Editing a minibinder against a Gimesia DUF2750 protein

The target was a DUF2750 domain-containing protein from Gimesia.

Target sequence: MTGFHNTFMTFANGSCEPDQWKKYFQDYKPEIWDAEGDGVLTYRSEADKDYSLVIIHWSDFGFLLQLTCDNLKTNCPEYCCFSLRDKNRLAEFTELDDLTYPVGCFLSADDAWLAVEDFLNHPEEPSPRIQWIEDEQIEWPESIL

Starting binder: NIKEIKKEIRKTYIRIRKYRALVKHHRRVNGYDENSPELIELIEMVIILYIILSELEKELKEELEKAKQ

Modelled complex:
């Protein structure tokens, strides 16, 4: 089925609709994101590809975005990239919930919204309003290789 | 070969991040009702992905030992 599936914004009473997401980025309160945030928004294209935007929020760092494109005909990922804020901190890593993340890939709330807004409008292309880095270009620490 | 195994490990972590985020989301929506069929399916996927990861890490260790010889 073509179109958007899943969501990354929830509250105690269920999912928050996309037209209401903007305020949670613009009136950013990390405690709300710690409690209600994180998730995945997926767009299925007519060409049988899944474009998934994973949003990871950590109060000390902001928002890390993982964008993947999966070809459903081959069951193969076509690419994976991460939001990029600071190339000079790509070799600095933090661990949350036993997963490792490059500190240089966390965005501000405002920049994260730009990427989410662009994904909602043009999901098949990475947002041109932020920088991205491919998974293979990150020098991941030995512990996850 | 070692390069291909490392690539598969990276792909597996990509999927783990996705499905763990989905599990976290569905727990919030379901009020932490662990009997939800959708939640159970997502948790099972996470478990499967960690099993695959463990097998790949074992395979990598074996290939690295062969490369020493």
């Amino acid at each position: 089925m073509t179109g958007f599936h899943n969501t990354f914004m929830t509250f105690a009473n269920g999912s928050c609709e996309p037209d209401q997401w903007k305020k949670y980025f613009q009136d950013y309160k990390p405690e709300i994101w710690d409690a209600e945030g994180d998730g995945v928004l997926t767009y299925r294209s007519e060409a049988d590809k899944d474009y998934s935007l994973v949003i990871i929020h950590w109060s000390d760092f902001g928002f890390l975005l993982q964008l993947t494109c999966d070809n459903l005909k081959t069951n193969c990922p076509e690419y994976c990239c991460f939001s990029l804020r600071d190339k000079n901190r790509l070799a600095e890593f933090t661990e949350l919930d036993d997963l490792t993340y490059p500190v240089g890939c966390f965005l501000s709330a405002d920049d994260a919204w730009l990427a989410v807004e662009d994904f909602l409008n043009h999901p098949e292309e990475p947002s041109p309003r932020i920088q991205w880095i491919e998974d293979e270009q990150i020098e991941w620490p030995e512990s996850i290789l | 070969n070692i390069k291909e195994i490392k690539k598969e490990i990276r792909k597996t972590y990509i999927r783990i991040r996705k499905y763990r985020a989905l599990v976290k989301h569905h727990r919030r929506v379901n009020g932490y009702d662990e009997n939800s069929p959708e939640l159970i399916e997502l948790i099972e996927m996470v478990i499967i992905l960690y099993i695959i990861l463990s097998e790949l890490e074992k395979e990598l260790k074996e290939e690295l030992e062969k490369a020493k010889q």

All structures and binding effects here were computed rather than measured, and may be mistaken.

The first round put isoleucine in place of Arg10 and methionine in place of Leu22, both on the binder's first helix. Predicted affinity was maintained, so the starting design remained the reference. Ile10 gave up a salt bridge to target Asp135 but added target Ile144 to its packing, perhaps an even trade. Met22 lay against target Val40, as the leucine had.

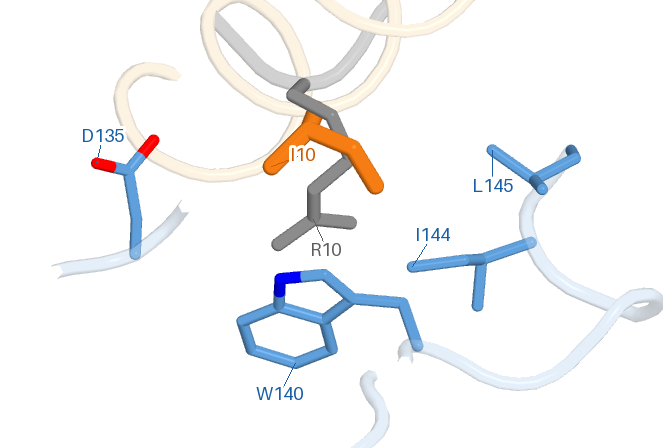
Isoleucine in place of Arg10 near target Asp135, Trp140, Ile144 and Leu145, with the old side chain gray, the new orange and the target blue. The close-ups each come from a single predicted structure, whose polar contacts are dashed; only those that persist from model to model count as bonds in the text.

Round two, with histidine in place of Arg20 and leucine in place of Ala21, made the binder less sticky in the prediction. Leu21 reached more of the target, including Val40 and Ile56, but His20 lost the hydrogen bond to the target's Asp97 backbone and the salt bridge to its Asp98, which may have mattered more.

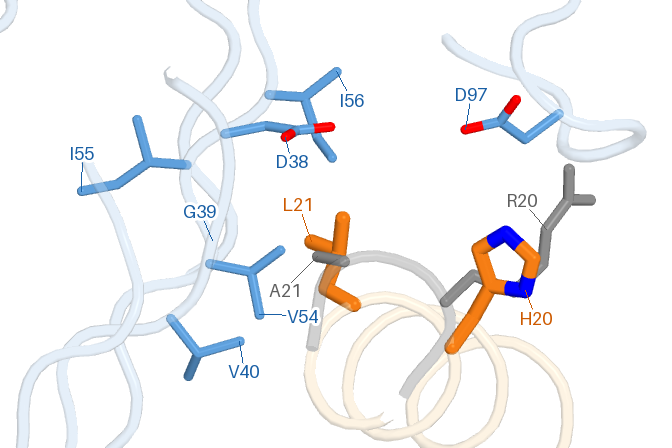
Leucine in place of Ala21 and histidine in place of Arg20, with target Gly39, Val40, Ile56 and Asp97.

Round three set arginine in place of Lys11 and tryptophan in place of Lys18 against the reference, and predicted binding favored the reference by far. The variant could not be placed reliably. Lys18 had lain across target Val40 and Val54 and hydrogen-bonded to target Ser52, a site that may not accommodate an indole.

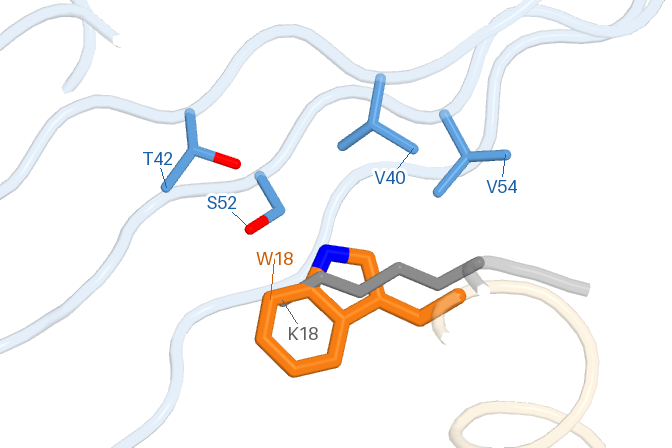
Tryptophan in place of Lys18, with target Val40, Thr42, Ser52 and Val54.

When round four introduced serine in place of both Ile14 and Lys18, and tyrosine in place of His25, modelled binding became much looser. No dependable complex emerged. The short serines probably removed much of the packing against target Val40, Val54 and Cys80.

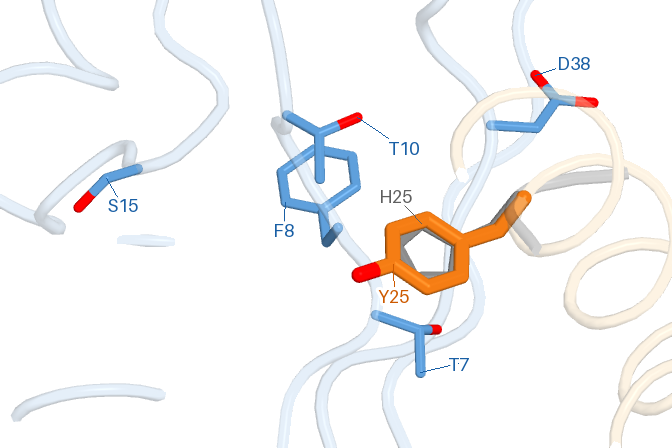
Tyrosine in place of His25, with target Thr7, Phe8 and Thr10.

With methionine in place of Lys11 and histidine in place of Tyr13, round five's variant was predicted to bind about as strongly as the reference, and was not kept. Met11 still rested on target Pro77, while His13 only grazed target Leu99 and Ile144, suggesting that the tyrosine's packing was dispensable.

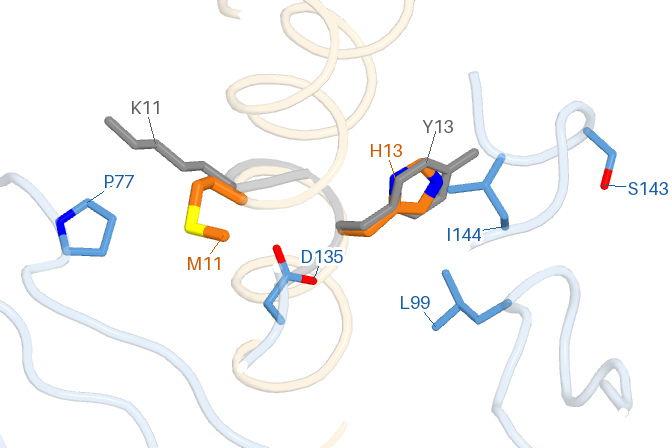
Histidine in place of Tyr13 and methionine in place of Lys11, with target Pro77, Leu99 and Ile144.

For round six, asparagine in place of Arg17 and tyrosine in place of Arg28, the computed change in binding was a large decrease, with no trustworthy pose. Arg17 had hydrogen-bonded to target Gln66, and Arg28 to the target backbone at Ala35 and Asp38. Both sites may need arginine's long reach and multiple donors.

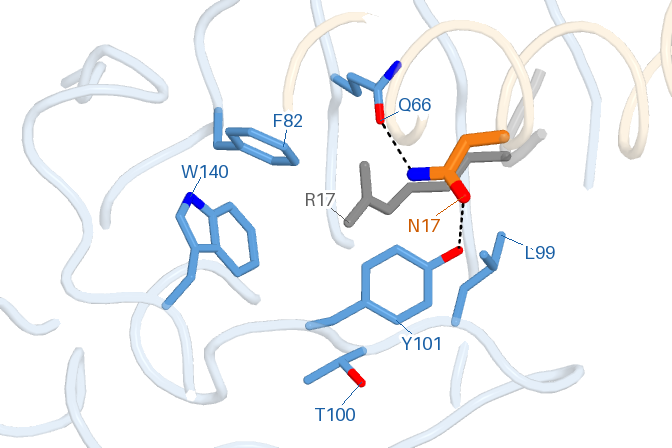
Asparagine in place of Arg17, with target Gln66, Phe82 and Tyr101.

Round seven put tyrosine in place of Lys7 and valine in place of Lys18. Predicted affinity fell sharply, and the binder's position became uncertain. Lys7 had only brushed target Glu136, so the likelier cause was Val18, which is short and cannot hydrogen-bond through its side chain to target Ser52.

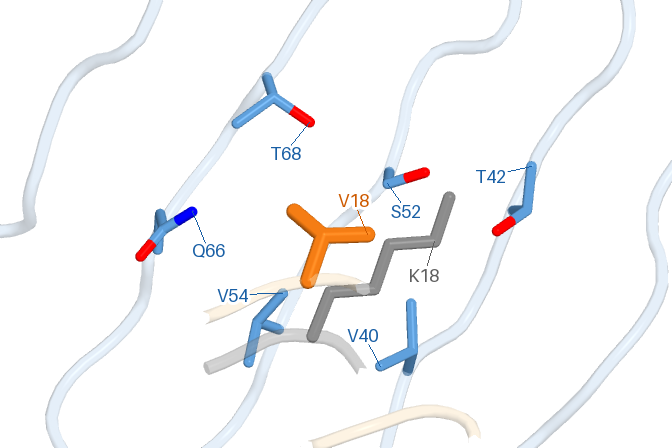
Valine in place of Lys18, with target Val40, Ser52 and Val54.

In round eight, tyrosine in place of Arg20 and arginine in place of Lys24 weakened the modelled grip on the target. Arg24 formed salt bridges with target Asp38 and Asp97, but Tyr20 kept only the old packing, without the hydrogen bond or salt bridge. A neutral ring seemed a poorer match for this acidic loop.

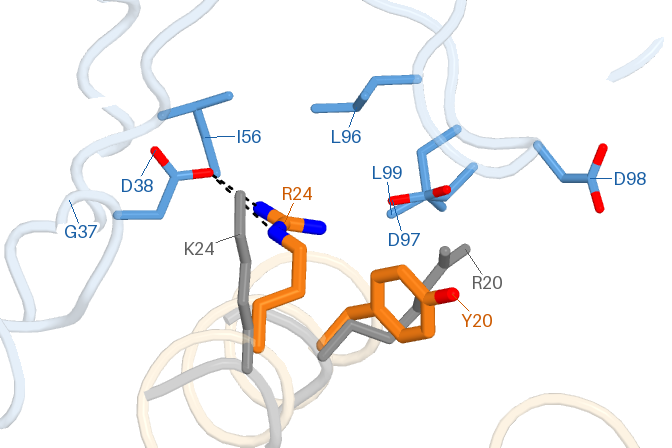
Tyrosine in place of Arg20 and arginine in place of Lys24, with target Asp38, Asp97, Asp98 and Leu99.

Round nine tried glutamine in place of Arg17 and glutamate in place of Lys18, and the predicted advantage went heavily to the reference. There was no credible pose to inspect, but removing two positive charges and adding a negative one plausibly clashed with the target's acidic surface.

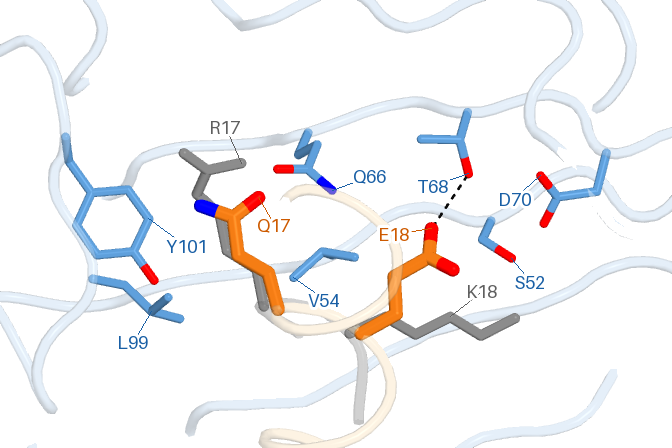
Glutamine in place of Arg17 and glutamate in place of Lys18, with target Ser52, Gln66, Asp70 and Tyr101.

When round ten introduced alanine in place of Ile14 and arginine in place of Glu57, predicted binding tightened, and this became the reference. Ala14 shed its packing on target Gln66 and Cys80 but kept the backbone hydrogen bond to that glutamine. On the binder's second helix, where Glu57 had made no lasting contact, Arg57 hydrogen-bonded to the target's Ser143 and Ile144 backbone and lay against its Leu145. That foothold may explain the gain, though neither edit was tested alone.

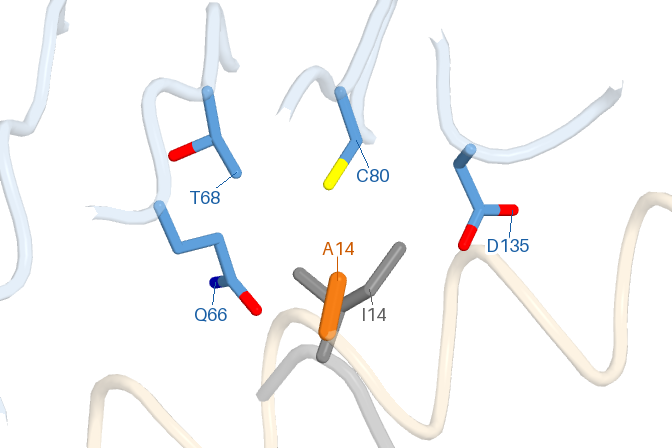
Alanine in place of Ile14, with target Gln66, Thr68, Cys80 and Asp135.

Round eleven's variant, with leucine in place of Lys7, valine in place of Lys24 and arginine in place of His25, was predicted to bind far less strongly. Leu7 hardly met the target, and Arg25 found new hydrogen bonds to its backbone. However, the salt bridges from binder Lys24 to target Asp38 and from binder Arg10 to target Asp135 both vanished, possibly the greater cost.

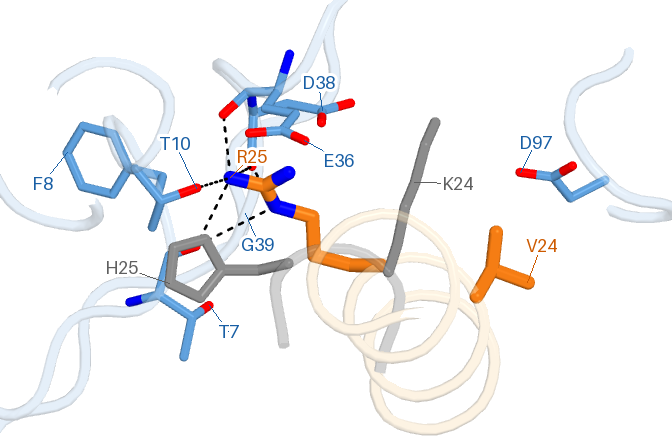
Arginine in place of His25 and valine in place of Lys24, with target Thr7, Glu36, Asp38 and Asp97.

For round twelve, valine in place of Tyr13 and histidine in place of Arg20, the computed effect was a decrease in binding. Val13 touched only target Ile144, losing the hydrogen bond to the target's Thr100 backbone. His20 lost the polar bonds to target Asp97, echoing round two.

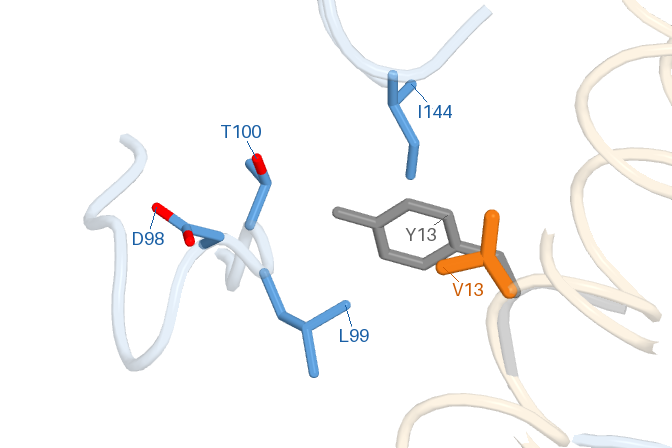
Valine in place of Tyr13, with target Leu99, Thr100 and Ile144.

Round thirteen put leucine in place of Arg15, aspartate in place of Lys24 and tryptophan in place of Leu60. Expected affinity decreased. Trp60 still met target Leu145, but Leu15 lost a hydrogen bond to target Asn75. Asp24 held no stable contact, perhaps repelled by the lysine's former partner, target Asp38.

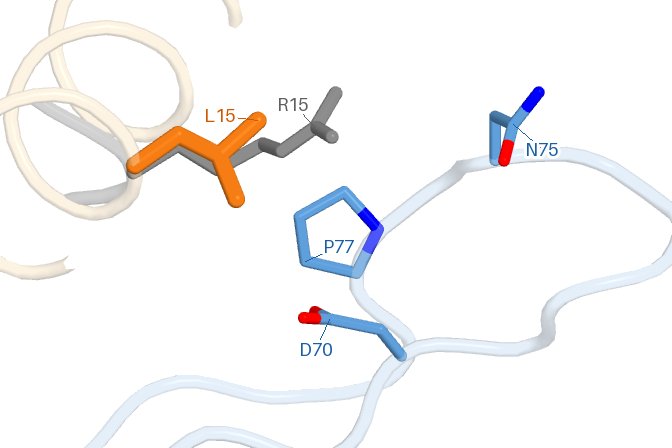
Leucine in place of Arg15, with target Asp70, Asn75 and Pro77.

In round fourteen, leucine in place of Arg15 and phenylalanine in place of Arg17 left the binder far less sticky in the model, with no reliable placement. Arg17 had packed among target Phe82, Tyr101 and Trp140 while hydrogen-bonding to target Gln66 and Thr100, bonds a phenyl ring cannot supply.

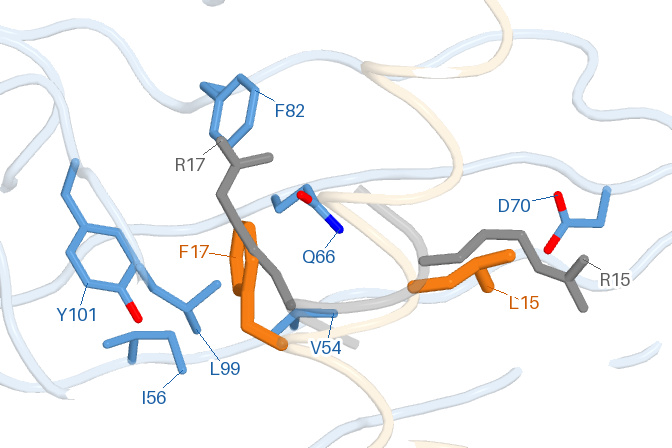
Phenylalanine in place of Arg17 and leucine in place of Arg15, with target Gln66, Asp70, Phe82 and Tyr101.

Round fifteen tried threonine in place of Lys11 and leucine in place of Tyr13. The predicted advantage went to the variant, which became the reference. Thr11 stayed on target Pro77, and Leu13 retained only target Ile144. Farther along, binder Arg28 gained hydrogen bonds to the target backbone at Gly37 and Asp38, but the local contacts did not explain the improvement.

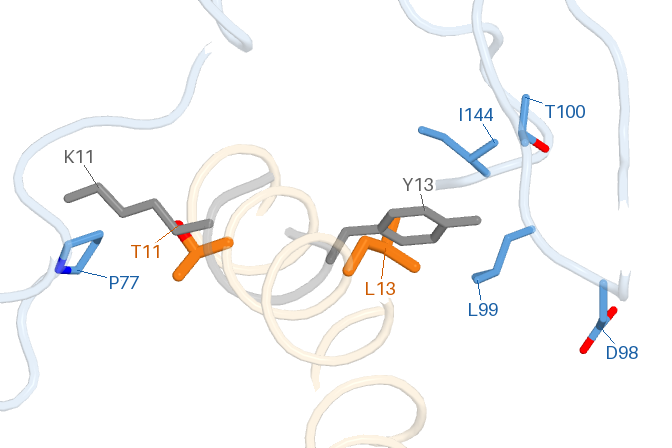
Leucine in place of Tyr13 and threonine in place of Lys11, with target Pro77, Leu99, Thr100 and Ile144.

When round sixteen introduced lysine in place of Leu22, tyrosine in place of His25 and proline in place of Tyr32, modelled binding tightened, and all were carried forward. Lys22 stayed against target Val40, and position 32, in a binder loop, still made no lasting contact. Tyr25 lost a hydrogen bond to the target's Met9 backbone but covered that loop from Thr7 to Thr10, so its larger ring may have helped. Its presence here pointed toward the serines as the trouble in round four.

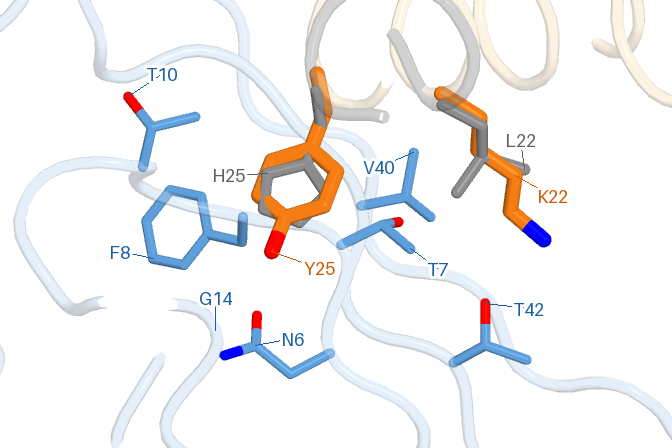
Tyrosine in place of His25 and lysine in place of Leu22, with target Thr7, Phe8, Thr10 and Val40.

With isoleucine in place of Ala14 and tyrosine in place of Lys18, round seventeen's variant was predicted to bind about as strongly as the reference, which stood. Ile14 regained its old packing. Tyr18 lost polar bonds to target Asp50 and Ser52 but still covered target Val40 and Val54, suggesting that fit could matter more than charge here.

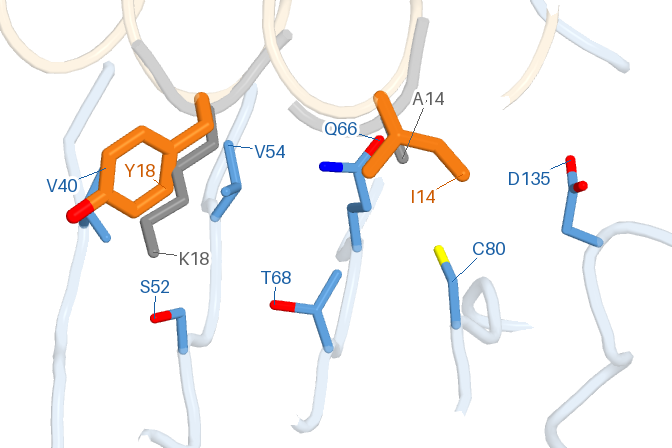
Tyrosine in place of Lys18 and isoleucine in place of Ala14, with target Val40, Ser52, Val54, Gln66 and Cys80.

For round eighteen, valine in place of both Arg20 and Ala21, the computed change in binding was negligible, and neither edit was kept. Val20 lost the hydrogen bond to target Asp97, while Val21 spread onto target Val40, Val54 and Ile56, and binder Lys24 gained a salt bridge to that aspartate. These gains may have offset the loss.

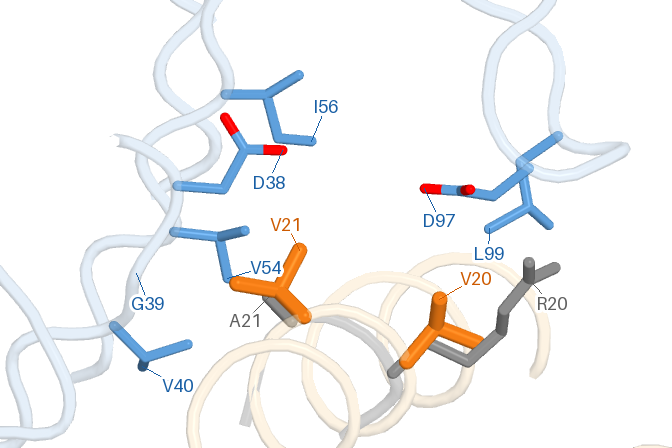
Valine in place of Ala21 and Arg20, with target Val40, Val54, Ile56, Asp97 and Leu99.

The best design was that of round sixteen, predicted to bind far better than the start. It had acquired Thr11, Leu13, Ala14, Lys22, Tyr25, Pro32 and Arg57.

Final binder: NIKEIKKEIRTTLARIRKYRAKVKYHRRVNGPDENSPELIELIEMVIILYIILSELRKELKEELEKAKQ

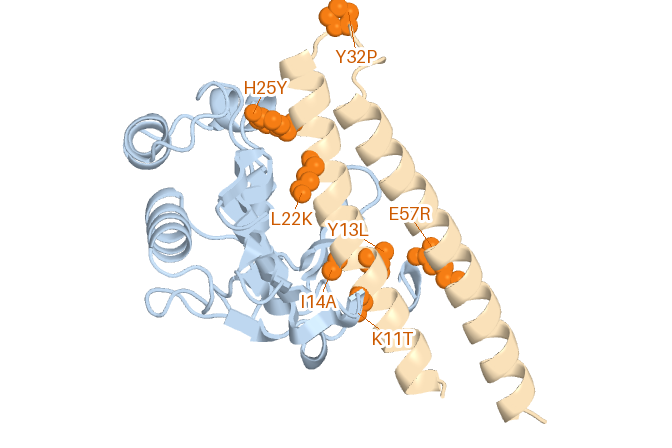
The final complex, with the target pale blue, the binder pale orange and side chains that differ from the start as orange spheres.

The predictions favored a helix presenting long, positively charged side chains to this acidic target. Central were binder Arg17, hydrogen-bonded to target Gln66, and binder Lys18, lying across target Val40 and Val54 with its amine near target Asp50 and Ser52. Around them, binder Arg10 and Lys24 paired with target Asp135 and Asp38, while binder Arg20 and Arg28 bonded to the target backbone. Favored designs also had tyrosine at 25 against the target's Thr7 loop, leucine at 13 on its Ile144, alanine at 14 and arginine at 57 by its C-terminus, although each arrived with other edits.

With the same caution about grouped edits, the predictions argued against replacing binder Arg17 or Lys24, against tryptophan or short or acidic residues at 18, where tyrosine was tolerated, and against histidine or tyrosine at 20, where valine was tolerated alongside Val21.